Engineer: The target is a GNAT family acetyltransferase from Slackia: MENMDGDIMTKDVVIREFNIADRAVAARFAMEGMHLDRYVENALERWIYEKYVIREALARSNYLIGAYRDDKLVGFLFGCFKGQPLPYRNSRFIFLQRLFKLLERLSPSSSRGDAYDAANRAMKASLRSEPDVELVFFAIDPACKGKGVGTKLLAAFERACAGMDMFLRTDDACTYQFYEHRGFMRAAERDVAMGGSKGTFTLKCMMYVKHVDA

The starting minibinder has 73 residues: SMNADELYDLGFELLAQVVALLYEKFGAKDGKFIEKTRRMARSMIKKAYREGDVRELEYIVIALQALKAELQK

The predicted pose of the binder on its target:
Amino acid sequence: MENMDGDIMTKDVVIREFNIADRAVAARFAMEGMHLDRYVENALERWIYEKYVIREALARSNYLIGAYRDDKLVGFLFGCFKGQPLPYRNSRFIFLQRLFKLLERLSPSSSRGDAYDAANRAMKASLRSEPDVELVFFAIDPACKGKGVGTKLLAAFERACAGMDMFLRTDDACTYQFYEHRGFMRAAERDVAMGGSKGTFTLKCMMYVKHVDA
Amino acid sequence: SMNADELYDLGFELLAQVVALLYEKFGAKDGKFIEKTRRMARSMIKKAYREGDVRELEYIVIALQALKAELQK
């Protein structure tokens, strides 16, 4: 019943392979939908951060889908199946990712994220079993929020994950309840002291898991 | 392939072009960050040249070329 409602609202939305030419649009969706602009103070920092974050996500992903309406990207989902090749790890994209990572570290507002990375490593190590697949990066056009695009993307990914253990990393600044409503369970959490332009704040980092039925 | 002297000169030429493009795109209000980037790149080029590190000079030149290309999009 609810799946039928989402299908009606997204009947003109096609899920297909993510077109790499749309990476700038995808980065903007993530900046707005994940509130990443809180880590940047100006247009230059934002430009650098967008270039870095999308390339970092691409370098860690081997499953790349987009939601398209009239051939325009309205959402995307990147995933990583354990043990499969990473098409963007050994390409020009990894070189650019490293370049923009260096530039991001020069930013006056830079948060290096070492504590964030350490927290995520600790949470991953605490899982009862090794996951088969990660939901790496996932964002929707803000104009399309609440219209079922995210549900359609996640459903497509879950069909590819039949019989597998999924995990994802998120935090309390994201709409993590979306995952809870889709049967994901919070398996770990860590409070992380983050540095930023407005001083220190606490970010609750969380790891969610789900076993997808065969 | 280019020698160290050629890479050094090209590196400074590219850096000047990148700095000009950064100011064109983002304006003087971002000048503090732009100048920090310029100073760091100058230091990296000079250090690599002083040490005879041709591979590092090549890396810096390639990085500046890539940054220039991204700014021109």
């Amino acid at each position: 019943m609810e799946n039928m409602d989402g299908d009606i609202m997204t009947k003109d939305v096609v899920i297909r392979e993510f077109n790499i030419a749309d990476r700038a649009v995808a980065a903007r969706f993530a900046m707005e939908g994940m509130h990443l602009d809180r880590y940047v103070e100006n247009a230059l920092e934002r430009w650098i951060y967008e270039k870095y974050v999308i390339r970092e996500a691409l370098a860690r992903s081997n499953y790349l889908i987009g939601a398209y309406r009239d051939d325009k990207l309205v959402g995307f989902l990147f995933g990583c199946f354990k043990g499969q090749p990473l098409p963007y790890r050994n390409s020009r994209f990894i070189f650019l990712q490293r370049l923009f990572k260096l530039l991001e570290r020069l930013s006056p507002s830079s948060s290096r994220g070492d504590a964030y990375d350490a927290a995520n490593r600790a949470m991953k190590a605490s899982l009862r079993s090794e996951p088969d697949v990660e939901l790496v990066f996932f964002a929707i056009d803000p104009a399309c929020k609440g219209k079922g695009v995210g549900t359609k993307l996640l459903a497509a990914f879950e069909r590819a994950c039949a019989g597998m253990d999924m995990f994802l990393r998120t935090d309390d600044a994201c709409t993590y309840q979306f995952y809870e409503h889709r049967g994901f369970m919070r398996a770990a959490e860590r409070d992380v002291a983050m540095g930023g332009s407005k001083g220190t704040f606490t970010l609750k980092c969380m790891m969610y898991v789900k076993h997808v039925d065969a | 392939s280019m020698n160290a002297d050629e890479l050094y000169d090209l590196g400074f030429e590219l850096l000047a072009q990148v700095v000009a493009l950064l100011y064109e795109k983002f304006g003087a209000k971002d000048g503090k960050f732009i100048e920090k980037t310029r100073r760091m790149a100058r230091s990296m080029i000079k250090k690599a040249y002083r040490e005879g590190d041709v591979r590092e000079l090549e890396y810096i030149v390639i990085a500046l070329q890539a940054l220039k290309a991204e700014l021109q999009k």

Where do they meet?

Analyst: At a mostly helical site, where the target presents hydrophobic Leu44, Trp47, Phe95, Leu99 and Leu106 alongside positively charged Lys51 and Arg55. All structures and binding outcomes here are computed, not measured.

Engineer: Binder Phe26, in helix 1, rests against target Ala43, Leu44 and Trp47. What is the predicted effect of Phe26→Trp?

Analyst: Strongly negative, so the starting design remains the incumbent. No reliable pose emerges. The larger ring may be hard to accommodate in this particular design.

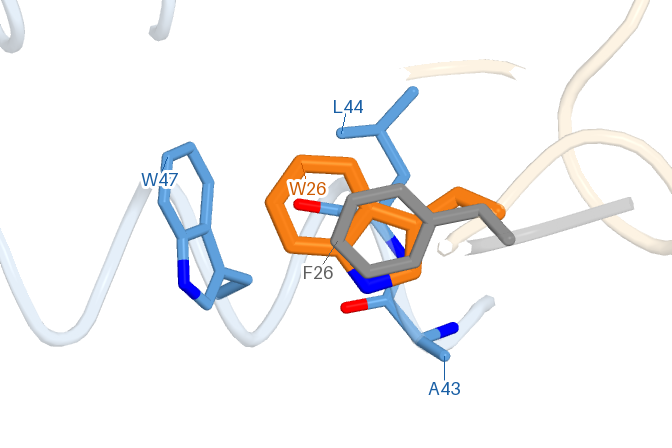
Phe26→Trp overlaid on the earlier pose, with the old side chain gray, the new one orange, and target Ala43, Leu44 and Trp47 blue. In every panel, a dashed line is a polar contact in that particular model; the text counts only contacts that most of the models share.

Engineer: Binder Asp30 touches target Asn42, binder Phe33 meets target Leu44, Glu45, Leu106 and Ser107, and binder Met44 has no stable contact. How does Asp30→Ser/Phe33→Glu/Met44→Arg stack up against the incumbent?

Analyst: Behind it in predicted binding, with no dependable placement. A carboxylate among the target's leucines could be costly, but this round cannot separate the mutations.

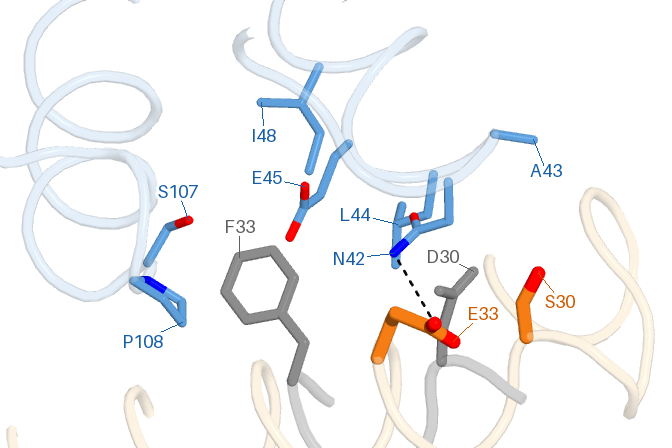
Phe33→Glu and Asp30→Ser near target Asn42, Leu44 and Glu45.

Engineer: Binder Ile62 touches target Phe95, while binder Ala63 grazes target Phe95 and Leu99. With Phe33 again replaced, is Phe33→Glu/Ile62→Ala/Ala63→Trp better, worse or the same?

Analyst: Predicted to be far worse, and its pose is uncertain. Charge at 33 or crowding at 63 might contribute.

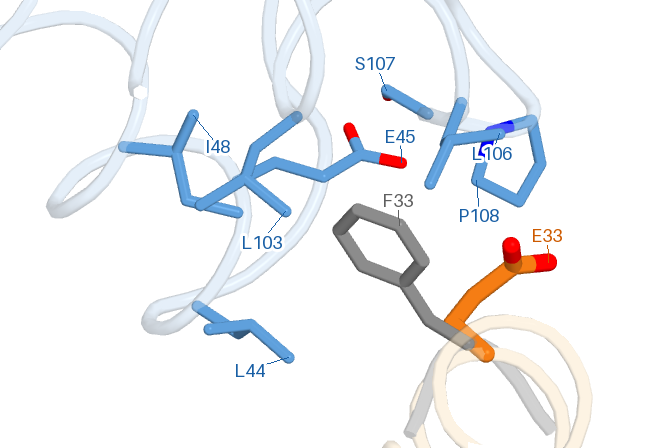
Phe33→Glu overlaid on the earlier pose, beside target Leu44, Glu45 and Leu106.

Engineer: At those same contacts, should I expect Phe33→Val/Ile62→Leu to boost binding?

Analyst: No, expect little change. Binder Val33 keeps only target Leu44, binder Leu62 holds target Phe95, and binder Ala63 settles against target Leu99. Position 33 apparently does not need a ring.

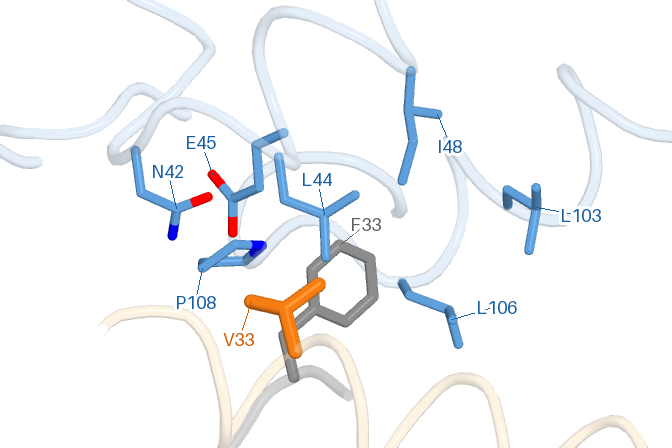
Phe33→Val near target Leu44, Glu45 and Leu106.

Engineer: Binder Met40 touches target Leu106. Binder Glu70, in helix 3, lies against target Trp47 and forms salt bridges with target Lys51 and Arg55. Is Met40→Ile/Glu70→Gln an upgrade?

Analyst: No, a large predicted downgrade, without a trustworthy pose. Glutamine lacks the charge for those bridges, though branched isoleucine could also fit poorly.

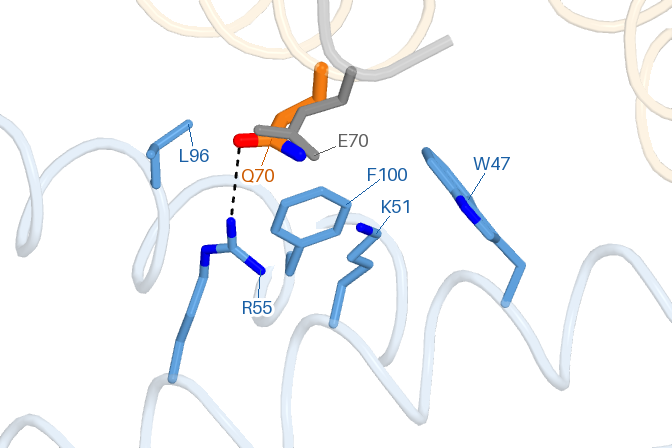
Glu70→Gln beside target Trp47, Lys51 and Arg55.

Engineer: Any binding benefit from Glu70→Asp alone, at that bridging position?

Analyst: None. It is a predicted liability, and the pose is unresolved. Aspartate keeps the charge but is a carbon shorter, suggesting that reach matters.

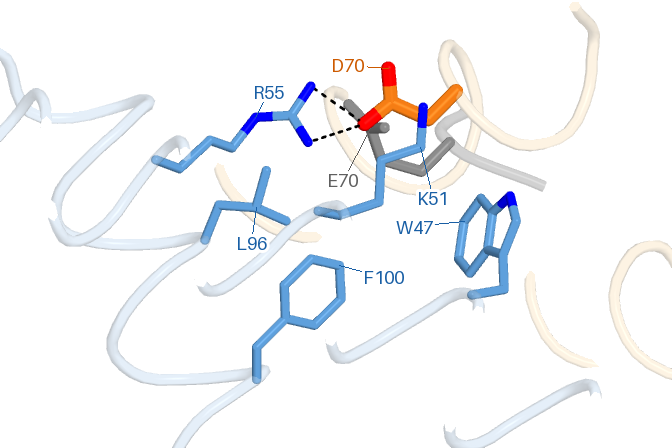
Glu70→Asp beside target Trp47, Lys51 and Arg55.

Engineer: Binder Phe26 and Leu71 both contact target Trp47. What effect does Phe26→Asp/Leu71→Glu have?

Analyst: A strongly negative one is predicted, with no credible pose. Carboxylates probably make poor replacements for hydrophobic groups around that indole, though neither is tested alone.

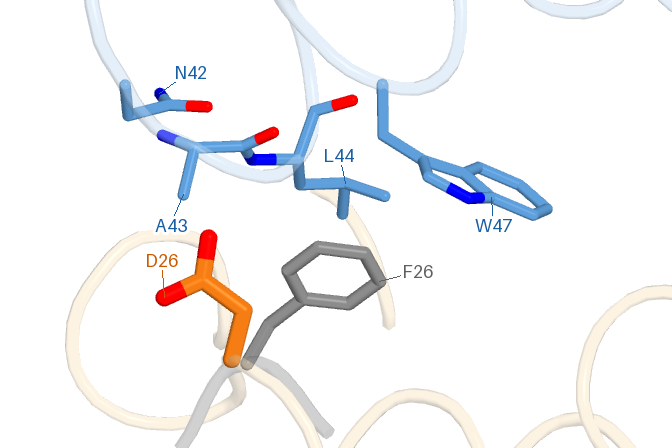
Phe26→Asp overlaid on the earlier pose, near target Ala43, Leu44 and Trp47.

Engineer: Binder Phe33, in helix 2, spans target Leu44, Glu45, Leu106 and Ser107. How does Phe33→Leu compare with the incumbent?

Analyst: Ahead of it in the predictions, so it becomes the incumbent. Binder Leu33 contacts both target leucines, and binder Asp30 gains a hydrogen bond to the backbone of target Leu44. Leucine may fit more easily than phenylalanine while reaching farther than valine.

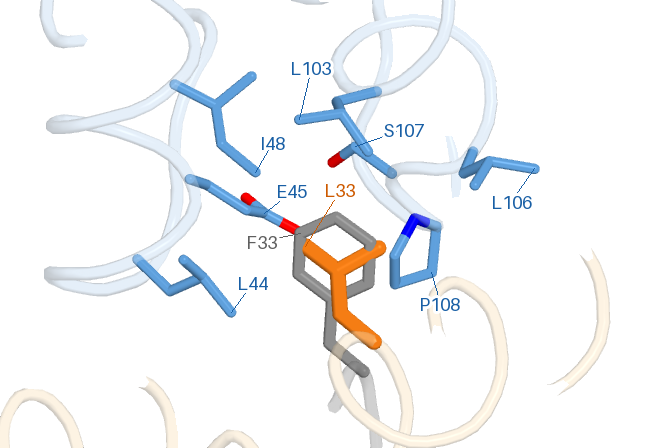
Phe33→Leu among target Leu44, Ile48 and Leu106.

Engineer: Binder Tyr59, in helix 3, leans on target Phe95. Should I expect a boost from Tyr59→Glu?

Analyst: No, expect a steep decline. Binder Glu59 finds no lasting partner and the pose shifts. Binder Asp30 and Lys36 lose their hydrogen bonds to the target backbone, and binder Met40 leaves target Leu106. Hydrophobic contact at 59 seems to help position the whole binder.

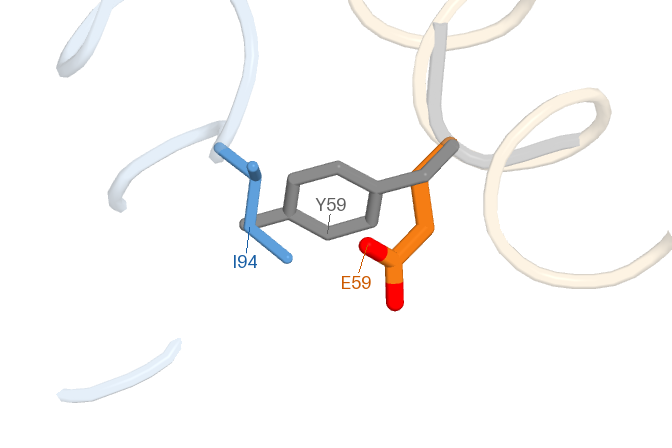
Tyr59→Glu near target Ile94, with the old binder overlaid on the new pose.

Engineer: In the incumbent, Ile62 only brushes target Phe95. Is Ile62→Ala an upgrade?

Analyst: No, more of a predicted sidegrade, so the incumbent stays. Alanine sits against that same ring, suggesting the extra bulk is dispensable.

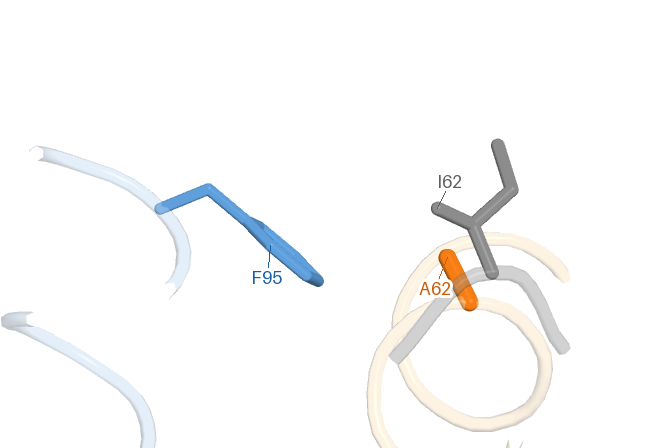
Ile62→Ala beside target Phe95.

Engineer: Binder Ala63 also contacts target Phe95. Any benefit from Ile62→Ala/Ala63→Gln?

Analyst: None. It is a severe predicted liability, with no reliable placement. Since Ile62→Ala alone is neutral, glutamine is the likely cause, perhaps by pushing a polar amide into a hydrophobic patch.

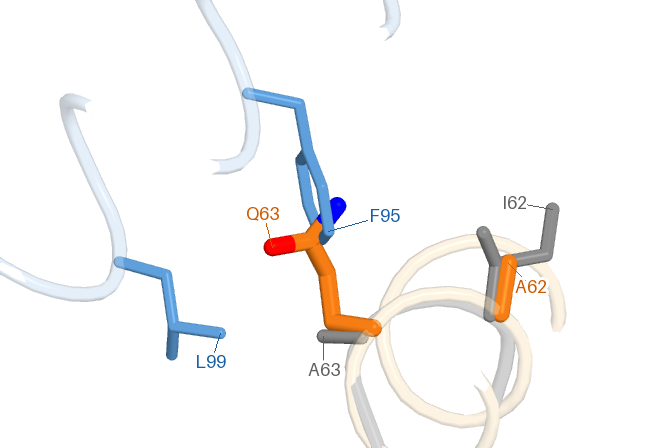
Ile62→Ala/Ala63→Gln overlaid on the earlier pose, near target Phe95 and Leu99.

Engineer: The binder's loop residue Asp30 touches and hydrogen-bonds to target Asn42 and Leu44, while binder Ile62 skims target Phe95. What is the effect of Asp30→Ser/Ile62→Ala?

Analyst: Positive in the predictions, and both mutations carry forward. Binder Ser30 keeps the bond to target Asn42 and the packing against target Leu44. Binder Leu22 now reaches target Leu44, and binder Leu33 reaches target Glu45. Binder Ala62 makes only light contact and is neutral alone, so serine probably drives the gain, perhaps by letting the loop sit closer.

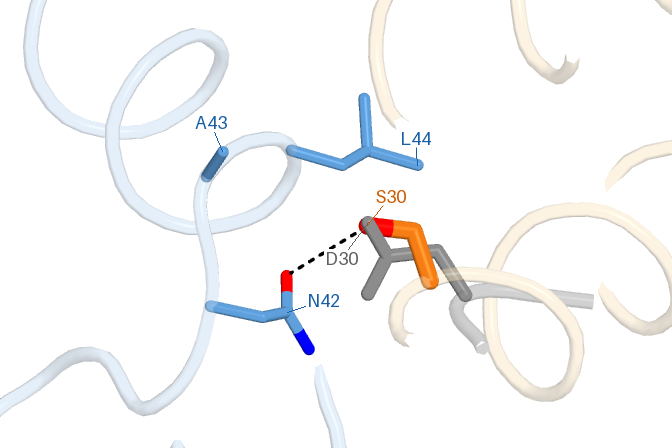
Asp30→Ser beside target Asn42, Ala43 and Leu44.

Engineer: Binder Gln17 has no consistent partner, and binder Tyr59 touches target Phe95. How does Gln17→Glu/Tyr59→Ile stack up?

Analyst: Roughly level in predicted binding, so neither is kept. Binder Glu17 remains unengaged, and binder Ile59 grazes target Phe95. A nonaromatic hydrophobe appears tolerable at 59, unlike glutamate.

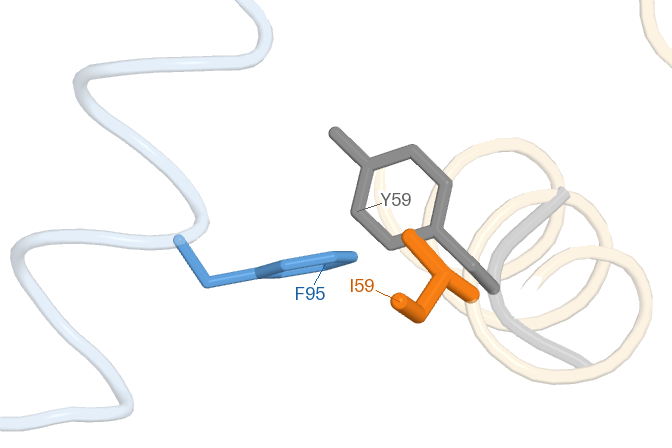
Tyr59→Ile beside target Phe95.

Engineer: Binder Ala41 lacks a stable contact, binder Ala63 now just brushes target Phe95 and Leu99, and binder Lys73 sits near target Arg23. Is Ala41→Phe/Ala63→Leu/Lys73→Met better, worse or the same?

Analyst: Better, as modelled, making it the new incumbent. Binder Leu63 nestles against target Phe95 and Leu99. Binder Phe41 and Met73 lightly touch target Leu103 and Arg23, respectively, while binder Lys36 loses its packing against target Leu106. Filling hydrophobic space and removing a repulsion between positive charges could both help, but no single mutation can take the credit.

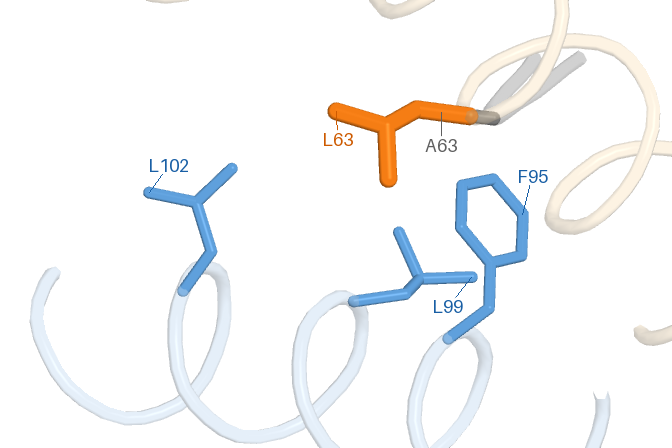
Ala63→Leu near target Phe95, Leu99 and Leu102.

Engineer: Binder Leu22 contacts target Leu44, binder Phe26 covers target Ala43, Leu44 and Trp47, and binder Tyr59 meets target Phe95. Should Leu22→Tyr/Phe26→Leu/Tyr59→Phe boost binding?

Analyst: No, expect a large decline. All three positions keep their partners, so the contacts do not explain it.

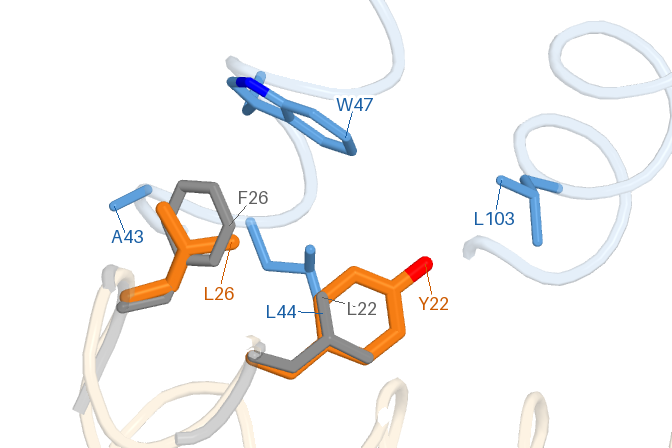
Leu22→Tyr and Phe26→Leu near target Ala43, Leu44 and Trp47.

Engineer: With binder Phe26 on that same patch, is Phe26→Trp an upgrade for the present incumbent?

Analyst: No, a predicted sidegrade, and it is not kept. Tryptophan retains those partners, while binder Ile34 gains target Leu44 and binder Ala66 gains target Phe95. The same mutation fares far worse in the starting design, so its cost seems to depend on the surrounding residues.

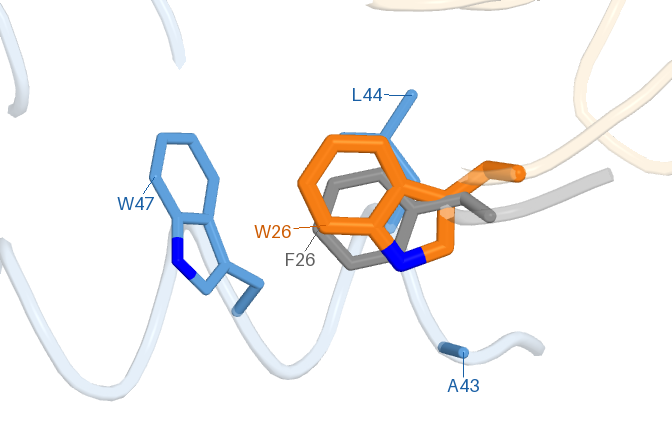
Phe26→Trp beside target Ala43, Leu44 and Trp47.

Engineer: Binder Lys36 hydrogen-bonds to the backbone of target Leu106. Any benefit from Lys36→Ser?

Analyst: No benefit and no harm predicted, so lysine stays. Serine only grazes that leucine, and binder Ala66 picks up target Phe95. The bond may contribute little, or the new contact may offset its loss.

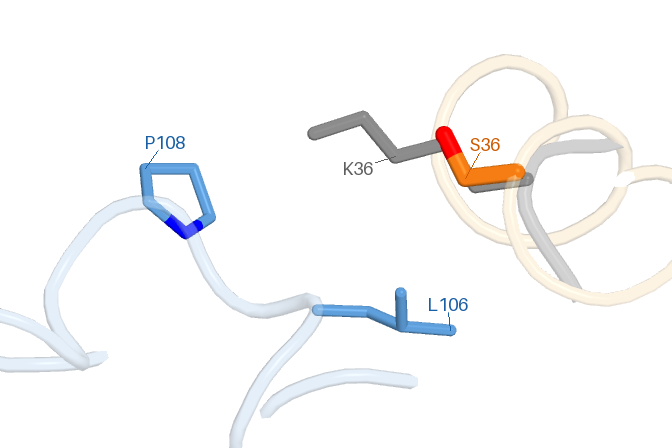
Lys36→Ser near target Leu106 and Pro108.

Engineer: Which design ranks highest overall?

Analyst: The one carrying Asp30→Ser/Phe33→Leu/Ala41→Phe/Ile62→Ala/Ala63→Leu/Lys73→Met. It is predicted to bind far better than the start, with a confidently modelled interface. Its sequence is: SMNADELYDLGFELLAQVVALLYEKFGAKSGKLIEKTRRMFRSMIKKAYREGDVRELEYIVALLQALKAELQM

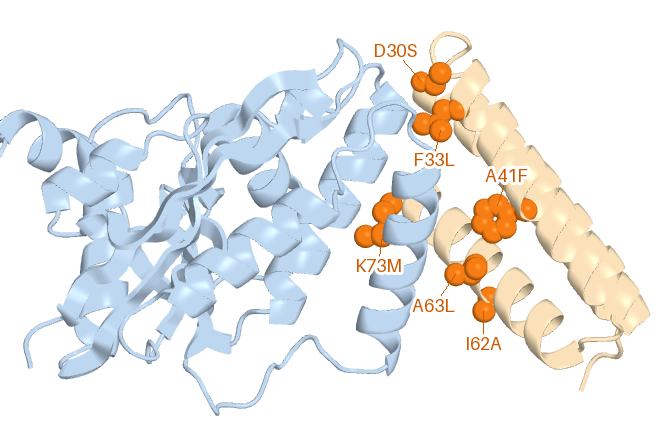
The final complex, with the target pale blue, the binder pale orange, and side chains that differ from the start as orange spheres.

Engineer: What does this target want from a binder?

Analyst: The predictions favor broad hydrophobic coverage. Binder Leu22, Phe26 and Leu33 surround target Leu44, and binder Phe26, Leu67 and Leu71 cover target Trp47. Binder Met40 and Met44 meet target Leu102, while a hydrophobe at binder position 59 and leucine at 63 engage target Phe95. Alanine suffices at 62.

Among polar contacts, they favor a small serine at binder position 30, which hydrogen-bonds to the backbone of target Leu44 in the final model, and glutamate at 70, long enough to reach target Lys51 and Arg55. They disfavor shortening that glutamate, an acid at 59 and glutamine at 63. Acids at 26, 33 and 71 also look risky, though that evidence comes only from combined mutations.